Tuning a minibinder against an ArsR/SmtB family transcription factor

The starting design was an 86-residue helical minibinder that lay against a mostly helical surface of its target, an ArsR/SmtB family transcription factor. All structures and binding effects described here were computed, not measured.

Target sequence: MGDPLRLRILRVLNEQPQTTQTLASSLGCAESTVSRDLQLLRESGMVVPHRQGKFVFYQVTDKLTALIPRFFDYLDENDD

Starting design: SSFKEFFKDLAKEYGISPKKLERGRKKMLRLIRRAVKRGKSPKYEKMYKKLKKSGSAADLFKMLIKNPEVLDAVKKEEKREKAASQ

Structure prediction before any mutation:
């Protein structure tokens, strides 16, 4: 019944940037599992890392933040 | 592929059925073709032909991530279509 991990990651990052460690803690899973899905999201252009000191924070890209609702709302509108 | 699986999960999260995805894909491709012909862009014409031949809704979405201005062009063509039908 759980949501796919990659969607859960995106929802947490949409609220605020996170490190791999804070994501793993927040989602109750291993850091290695989160790191693997973050790599997929980064390679597809959905998240970007930001270095701050010794830490790397991830956040949703502006492209994805703008595109997802525009794309799916457009599809939904067209049934009117 | 893992992107196609991710896209399916994303569409499910937004409540978009496979039938609606297919209708939207066809509509967007038709409007993309019109925008490409209007703009006479060889880059986007090649992209359109590839998507028409074998592109899924996931492939279309992936292209839009890389080329978000295309969705703006689709909306403009749809607005022109609606204005012309009045």
């Amino acid at each position: 019944m759980g949501d796919p991990l990659r969607l859960r990651i995106l929802r947490v990052l949409n609220e605020q940037p996170q490190t791999t460690q804070t994501l793993a803690s927040s989602l109750g899973c291993a850091e290695s599992t989160v790191s693997r899905d973050l790599q997929l999201l980064r390679e597809s252009g959905m998240v970007v890392p930001h270095r701050q000191g010794k830490f790397v924070f991830y956040q949703v890209t502006d492209k994805l933040t703008a595109l997802i609702p525009r794309f799916f709302d457009y599809l939904d509108e067209n049934d009117d | 592929s893992s992107f196609k699986e991710f896209f399916k999960d994303l569409a499910k999260e937004y409540g978009i059925s496979p039938k609606k995805l297919e209708r939207g894909r066809k509509k967007m491709l038709r409007l993309i073709r019109r925008a490409v012909k209007r703009g006479k862009s060889p880059k986007y014409e090649k992209m359109y032909k590839k998507l028409k031949k074998s592109g899924s809704a996931a492939d279309l979405f992936k292209m839009l991530i890389k080329n978000p201005e295309v969705l703006d062009a689709v909306k403009k063509e749809e607005k022109r279509e609606k204005a012309a039908s009045q």

Binder helix 1 laid Phe6, Phe7, Leu10 and Tyr14 across a hydrophobic patch that included target Leu7, Met46, Ile68, Phe71 and Phe72. Helix 4 covered target Leu67, helix 2 reached target Asp76 and Asp79, and helix 5 rested on target Arg70 and Tyr74. Each step mutated the reference, meaning the best design so far. Residues belong to the binder unless marked as the target's.

Step 1 made Arg23Ser and Leu64Tyr, and roughly tied with the reference on predicted affinity. Ser23 in helix 2 gave up a salt bridge to target Asp79. Tyr64 in helix 4 kept leucine's packing against target Leu67 and Phe71 and added a hydrogen bond to the former's backbone. Loss and gain may have cancelled, or both may have been minor. Neither mutation was kept.

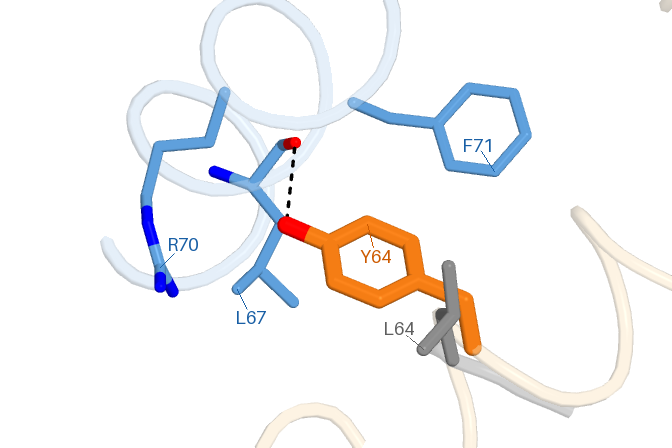
Leu64Tyr beside target Leu67, Arg70 and Phe71, with the old side chain gray, the new one orange and target residues blue. The close-ups each come from a single predicted structure, whose polar contacts are dashed; a bond that most other predictions lack is treated as absent in the text.

Step 2 put Phe3Asp and Ile65Val in the binder: a far better binder than the reference, by prediction. In helix 1, Phe3 had leaned on target Ser44 and Met46, whereas Asp3 formed a salt bridge with target Arg6, which also gained a hydrogen bond from the Ser2 backbone. In helix 4, the smaller Val65 stayed on target Leu67 and exchanged target Met46 for Gly45. Securing the arginine plausibly helped, though neither mutation was tested alone. This variant became the reference.

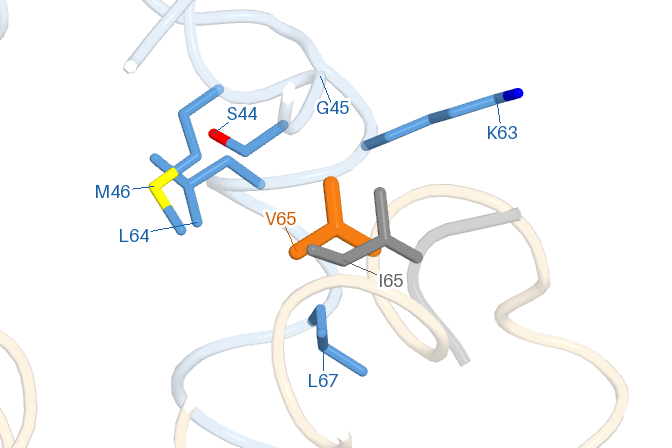
Ile65Val among target Gly45, Met46 and Leu67.

With Ala11Gly and Lys20Arg present in step 3, the binder's hold was expected to loosen greatly. Ala11 had touched target Phe72, and Lys20 had paired with target Asp76, but the variant could not be placed reliably. Arginine preserves the charge, while glycine removes a methyl group and may have destabilized helix 1.

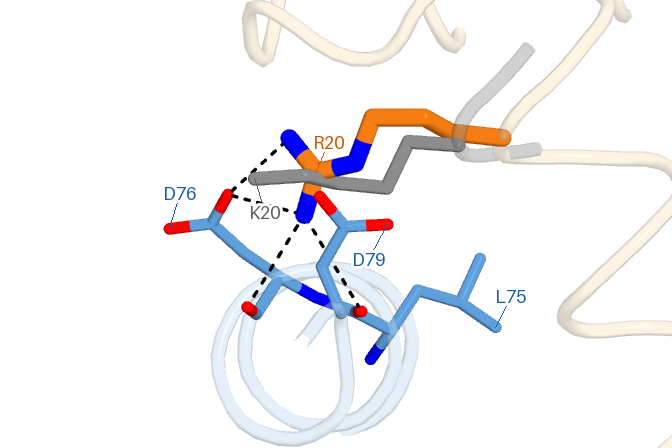
Lys20Arg near target Leu75, Asp76 and Asp79.

In the modelled complex, the Ser1Pro and Val65Ile variant of step 4 bound far less favorably than the reference, with no dependable pose. The Ser1 backbone had hydrogen-bonded to target Arg6, which proline might disturb. Isoleucine restored bulk beside target Gly45 and Leu67, but the starting design had accommodated it, so crowding was an uncertain explanation.

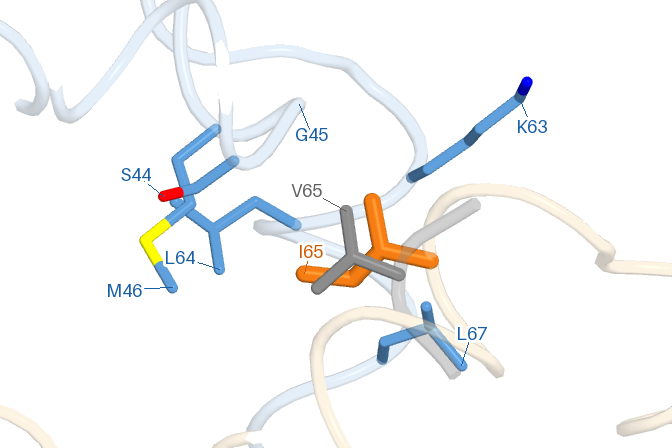
Val65Ile beside target Gly45, Met46 and Leu67.

Against the reference, step 5's Phe6Leu and Asp9Glu variant lost on predicted affinity. Phe6 had spanned target Arg6, Leu7, Leu10 and Met46, while leucine reached only target Arg6 and Leu7. Glu9, also in helix 1, stayed on target Pro4 and kept a negative charge near target Asp3. The pair apparently thinned the packing without easing that repulsion.

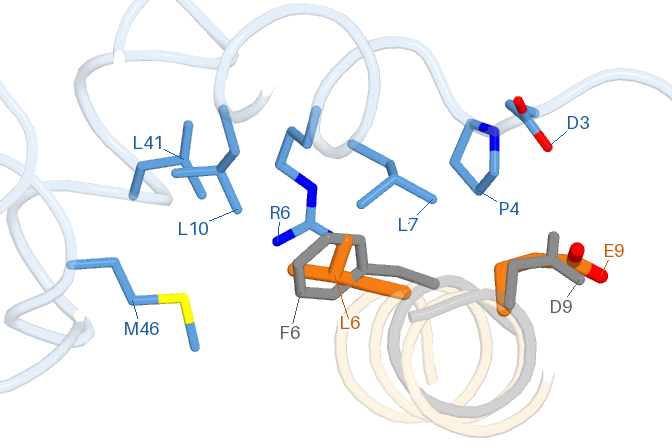
Phe6Leu and Asp9Glu with target Asp3, Pro4, Arg6, Leu7, Leu10 and Met46.

Step 6 introduced Ser2Phe and Glu5His: a much poorer binder than the reference, as computed. Ser2 had held target Arg6 through its backbone, and Glu5 had only grazed target Pro4. No trustworthy arrangement emerged, and those modest contacts did not explain so large a drop.

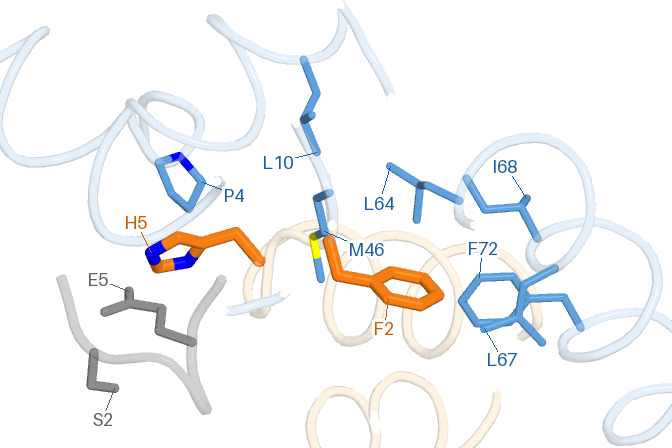
Ser2Phe and Glu5His laid onto the reference pose, with target Pro4, Leu10, Met46 and Phe72.

Once step 7 installed Glu5Gln and Ala11Lys, the grip on the target was predicted to slacken sharply, and the binder's position became uncertain. Glu5 had little contact to lose. Ala11, however, had sat against target Phe72, where a long, charged lysine might fit poorly.

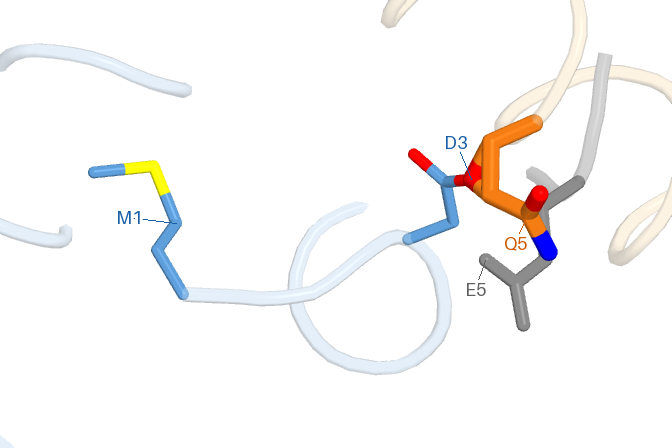
Glu5Gln with target Met1 and Asp3.

Modelled with the target, step 8's Phe6Leu and Lys20Asn variant bound much less favorably than the reference and found no clear placement. It lacked both the aromatic ring that had reached target Leu10 and Met46 and the positive charge that had paired with target Asp76. Either loss could have mattered.

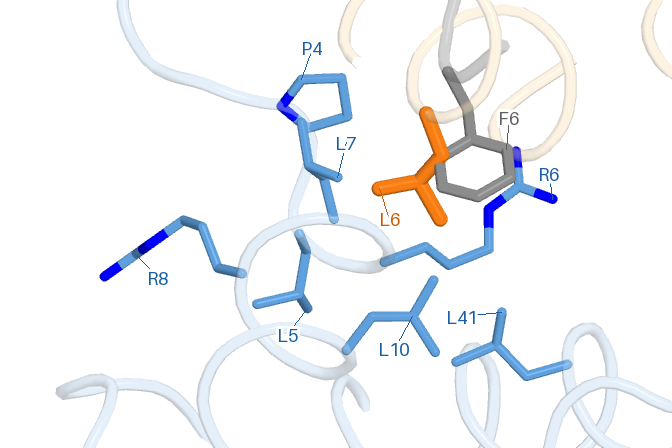
Phe6Leu laid onto the reference pose, near target Arg6, Leu7, Leu10 and Leu41.

Step 9, Ser1Asp with Asp3Glu, lost heavily to the reference on computed affinity. Asp1 no longer made the backbone hydrogen bond to target Arg6, and Glu3 merely brushed that arginine where Asp3 had formed a salt bridge. More negative charge was seemingly no substitute for suitable reach and geometry.

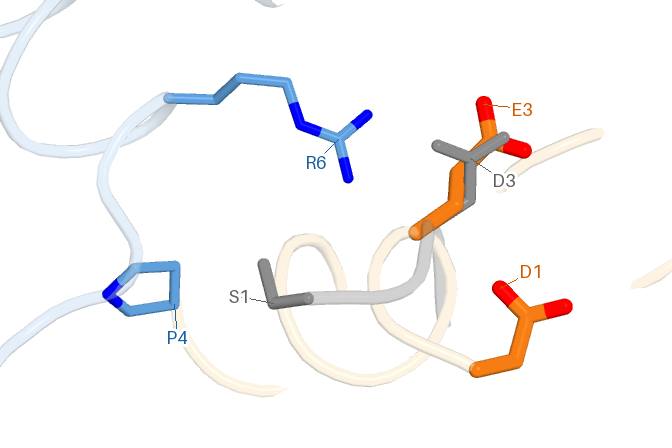
Asp3Glu and Ser1Asp beside target Pro4 and Arg6.

Step 10 brought Ala11Val and Lys62Glu: a far weaker predicted binder than the reference, with no settled pose. Branched valine is less suited to helices than alanine and may have crowded target Phe72. The charge reversal in helix 4, where Lys62 had rested on target Ser44, could also have contributed.

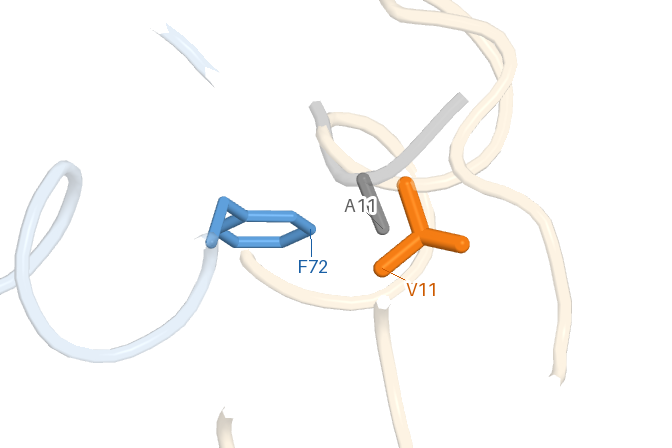
Ala11Val next to target Phe72.

Given Arg23Trp and Gly24Ala in step 11, the hold was expected to weaken markedly. Arg23 had no stable contact in this reference, whereas Trp23 lay against target Leu75. Ala24, like glycine, only skimmed the surface. Elsewhere, Phe7 left target Phe71 and Phe72 for Met46, and Ser2 released target Arg6. Added bulk on helix 2 may thus have disturbed helix 1.

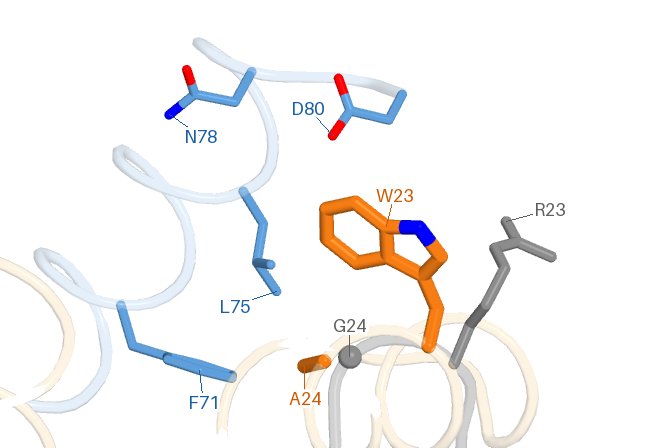
Arg23Trp and Gly24Ala near target Phe71, Leu75 and Asn78.

In the computed complex for step 12, Lys66Met with Lys75Arg bound far less favorably than the reference, and the pose was unresolved. Methionine cannot reproduce a lysine side chain's hydrogen bonding, and Lys66 in helix 4 had bonded to the backbone of target Glu43. In helix 5, arginine retained a positive charge that had sat near target Arg70.

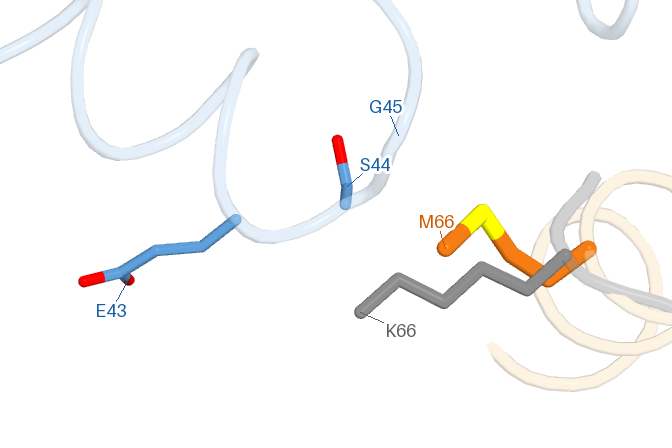
Lys66Met laid onto the reference pose, beside target Glu43, Ser44 and Gly45.

The Lys27Gly and Asp72Glu variant of step 13 lost to the reference on predicted affinity. Gly27 in helix 2 dropped a hydrogen bond to target Asn78, and Glu72 in helix 5 failed to keep the salt bridge to target Arg70. The binder shifted, gaining contacts with target Leu75 while Ser2, Asp3 and Phe6 all left target Arg6, apparently a poor exchange.

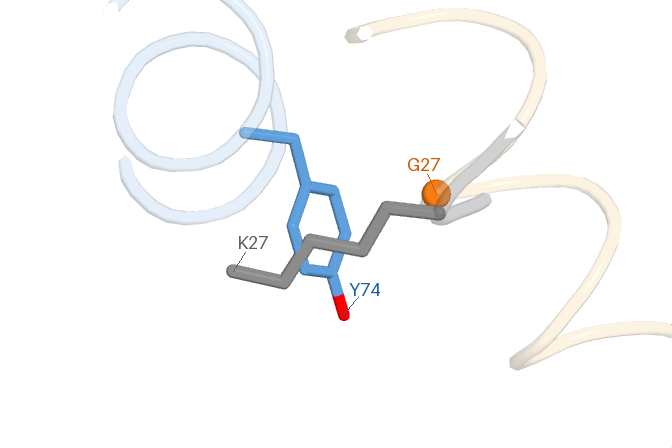
Lys27Gly near target Tyr74, with the old binder laid onto the new pose.

Step 14 placed Leu10Ile and Ala11Val in helix 1: by prediction, a far poorer binder than the reference. Leu10 had bridged target Leu7 and Phe72, with Ala11 also on that ring. No reliable pose remained, perhaps because adjacent beta-branched residues strained the helix or its fit.

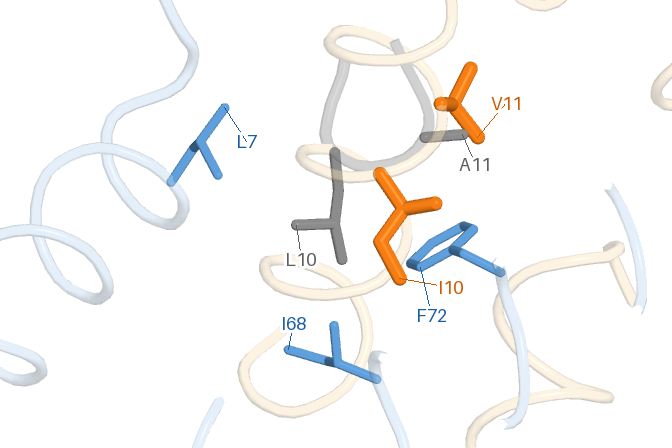
Leu10Ile and Ala11Val laid onto the reference pose, with target Leu7, Ile68 and Phe72.

With Tyr14Met and Gly24Ile in step 15, the modelled hold loosened greatly, leaving the binding geometry in doubt. Methionine removed the ring that had covered target Ile68 and Phe72, while isoleucine may have needed more room than glycine's site near target Leu75 offered.

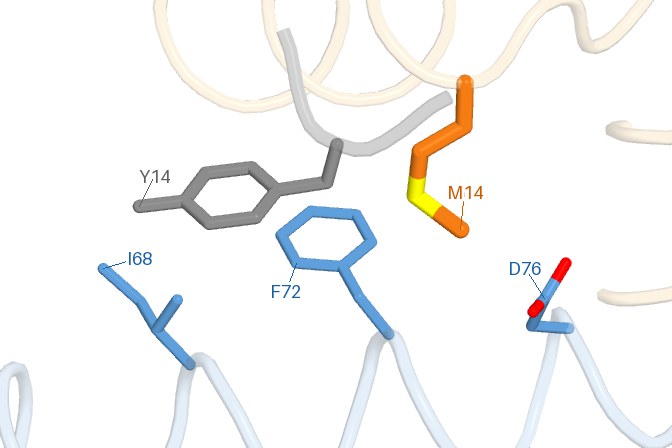
Tyr14Met laid onto the reference pose, near target Ile68, Phe72 and Asp76.

When step 16's Phe6Gln and Asp72Glu variant was modelled, it bound much less favorably than the reference and lacked a credible pose. Polar glutamine probably suited the hydrophobic site around target Leu7, Leu10 and Met46 poorly, and lengthening Asp72 may again have disrupted its pairing with target Arg70.

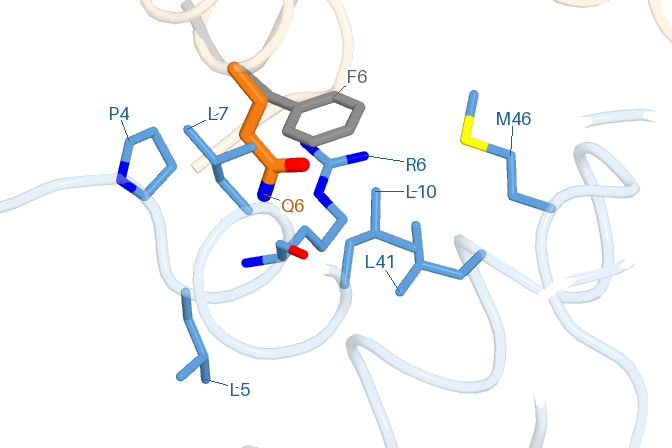
Phe6Gln laid onto the reference pose, among target Arg6, Leu7, Leu10 and Met46.

Step 17 combined Asp9Thr and Glu78Ile, and lost to the reference by a wide margin on predicted affinity. The binder could not be positioned with confidence. Threonine removed a repulsive charge near target Asp3 but tends to disfavor helices. In helix 5, isoleucine could not replace Glu78's hydrogen bond to target Tyr74.

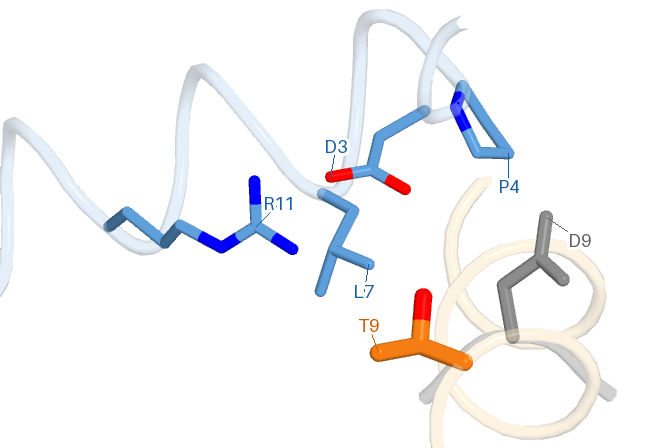
Asp9Thr laid onto the reference pose, with target Asp3, Pro4, Leu7 and Arg11.

Step 18 made Lys8Glu and Asp9Ala in helix 1: a far better predicted binder than the reference. Position 8 had no lasting target contact before or after. Ala9 stayed on target Pro4 and shed the like charge near target Asp3, while new packing joined Ser1 to target Pro4, Phe6 to target Leu41 and Lys20 to target Asp76. Relieving repulsion with a small, helix-favoring residue plausibly helped, although Glu8 may have shared the credit. Both mutations were kept.

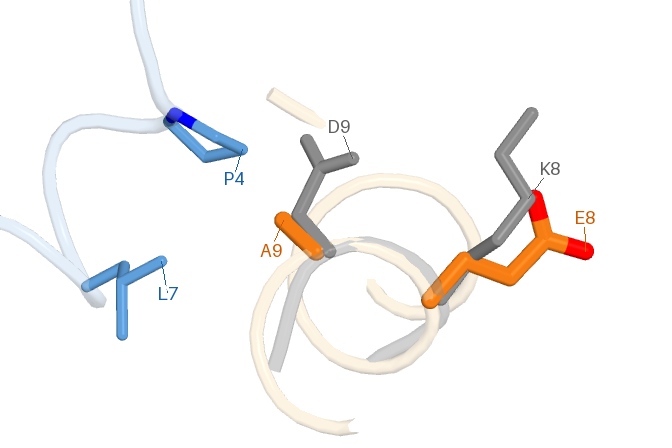
Asp9Ala and Lys8Glu near target Pro4 and Leu7.

That variant was the best overall. It carried Phe3Asp, Lys8Glu, Asp9Ala and Ile65Val, had a confidently modelled interface, and was predicted to bind far better than the starting design.

Final design: SSDKEFFEALAKEYGISPKKLERGRKKMLRLIRRAVKRGKSPKYEKMYKKLKKSGSAADLFKMLVKNPEVLDAVKKEEKREKAASQ

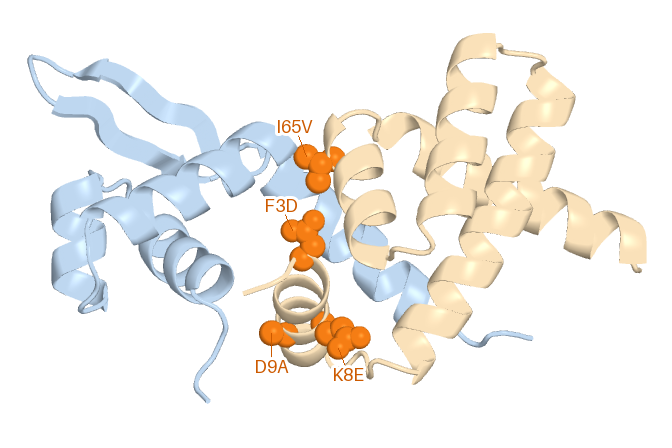
The final complex, with the target pale blue, the binder pale orange and side chains that differ from the start as orange spheres.

The predictions favored a broad hydrophobic core: aromatic Phe6 against target Leu7, Leu10, Leu41 and Met46; Phe7, Leu10, a small Ala11 and Tyr14 around target Phe72; and Met28, Phe61, Leu64 and Val65 over the surface formed by target Leu67 and Phe71. At the rim they favored short acids, Asp3 and Asp72, facing target Arg6 and Arg70, and a neutral Ala9 near target Asp3. The best design also kept Glu13 paired with target Arg11, Lys20 with target Asp76, Lys66 with the backbone of target Glu43, and Glu78 with target Tyr74.

The predictions disfavored variants that removed the rings at positions 6 or 14, put glycine or beta-branched residues in the middle of helix 1, enlarged Ala11 or Gly24, lengthened the salt-bridging aspartates, or stripped hydrogen-bonding side chains from positions 27, 66 or 78. Because mutations always came in pairs, each single-position preference remains an inference.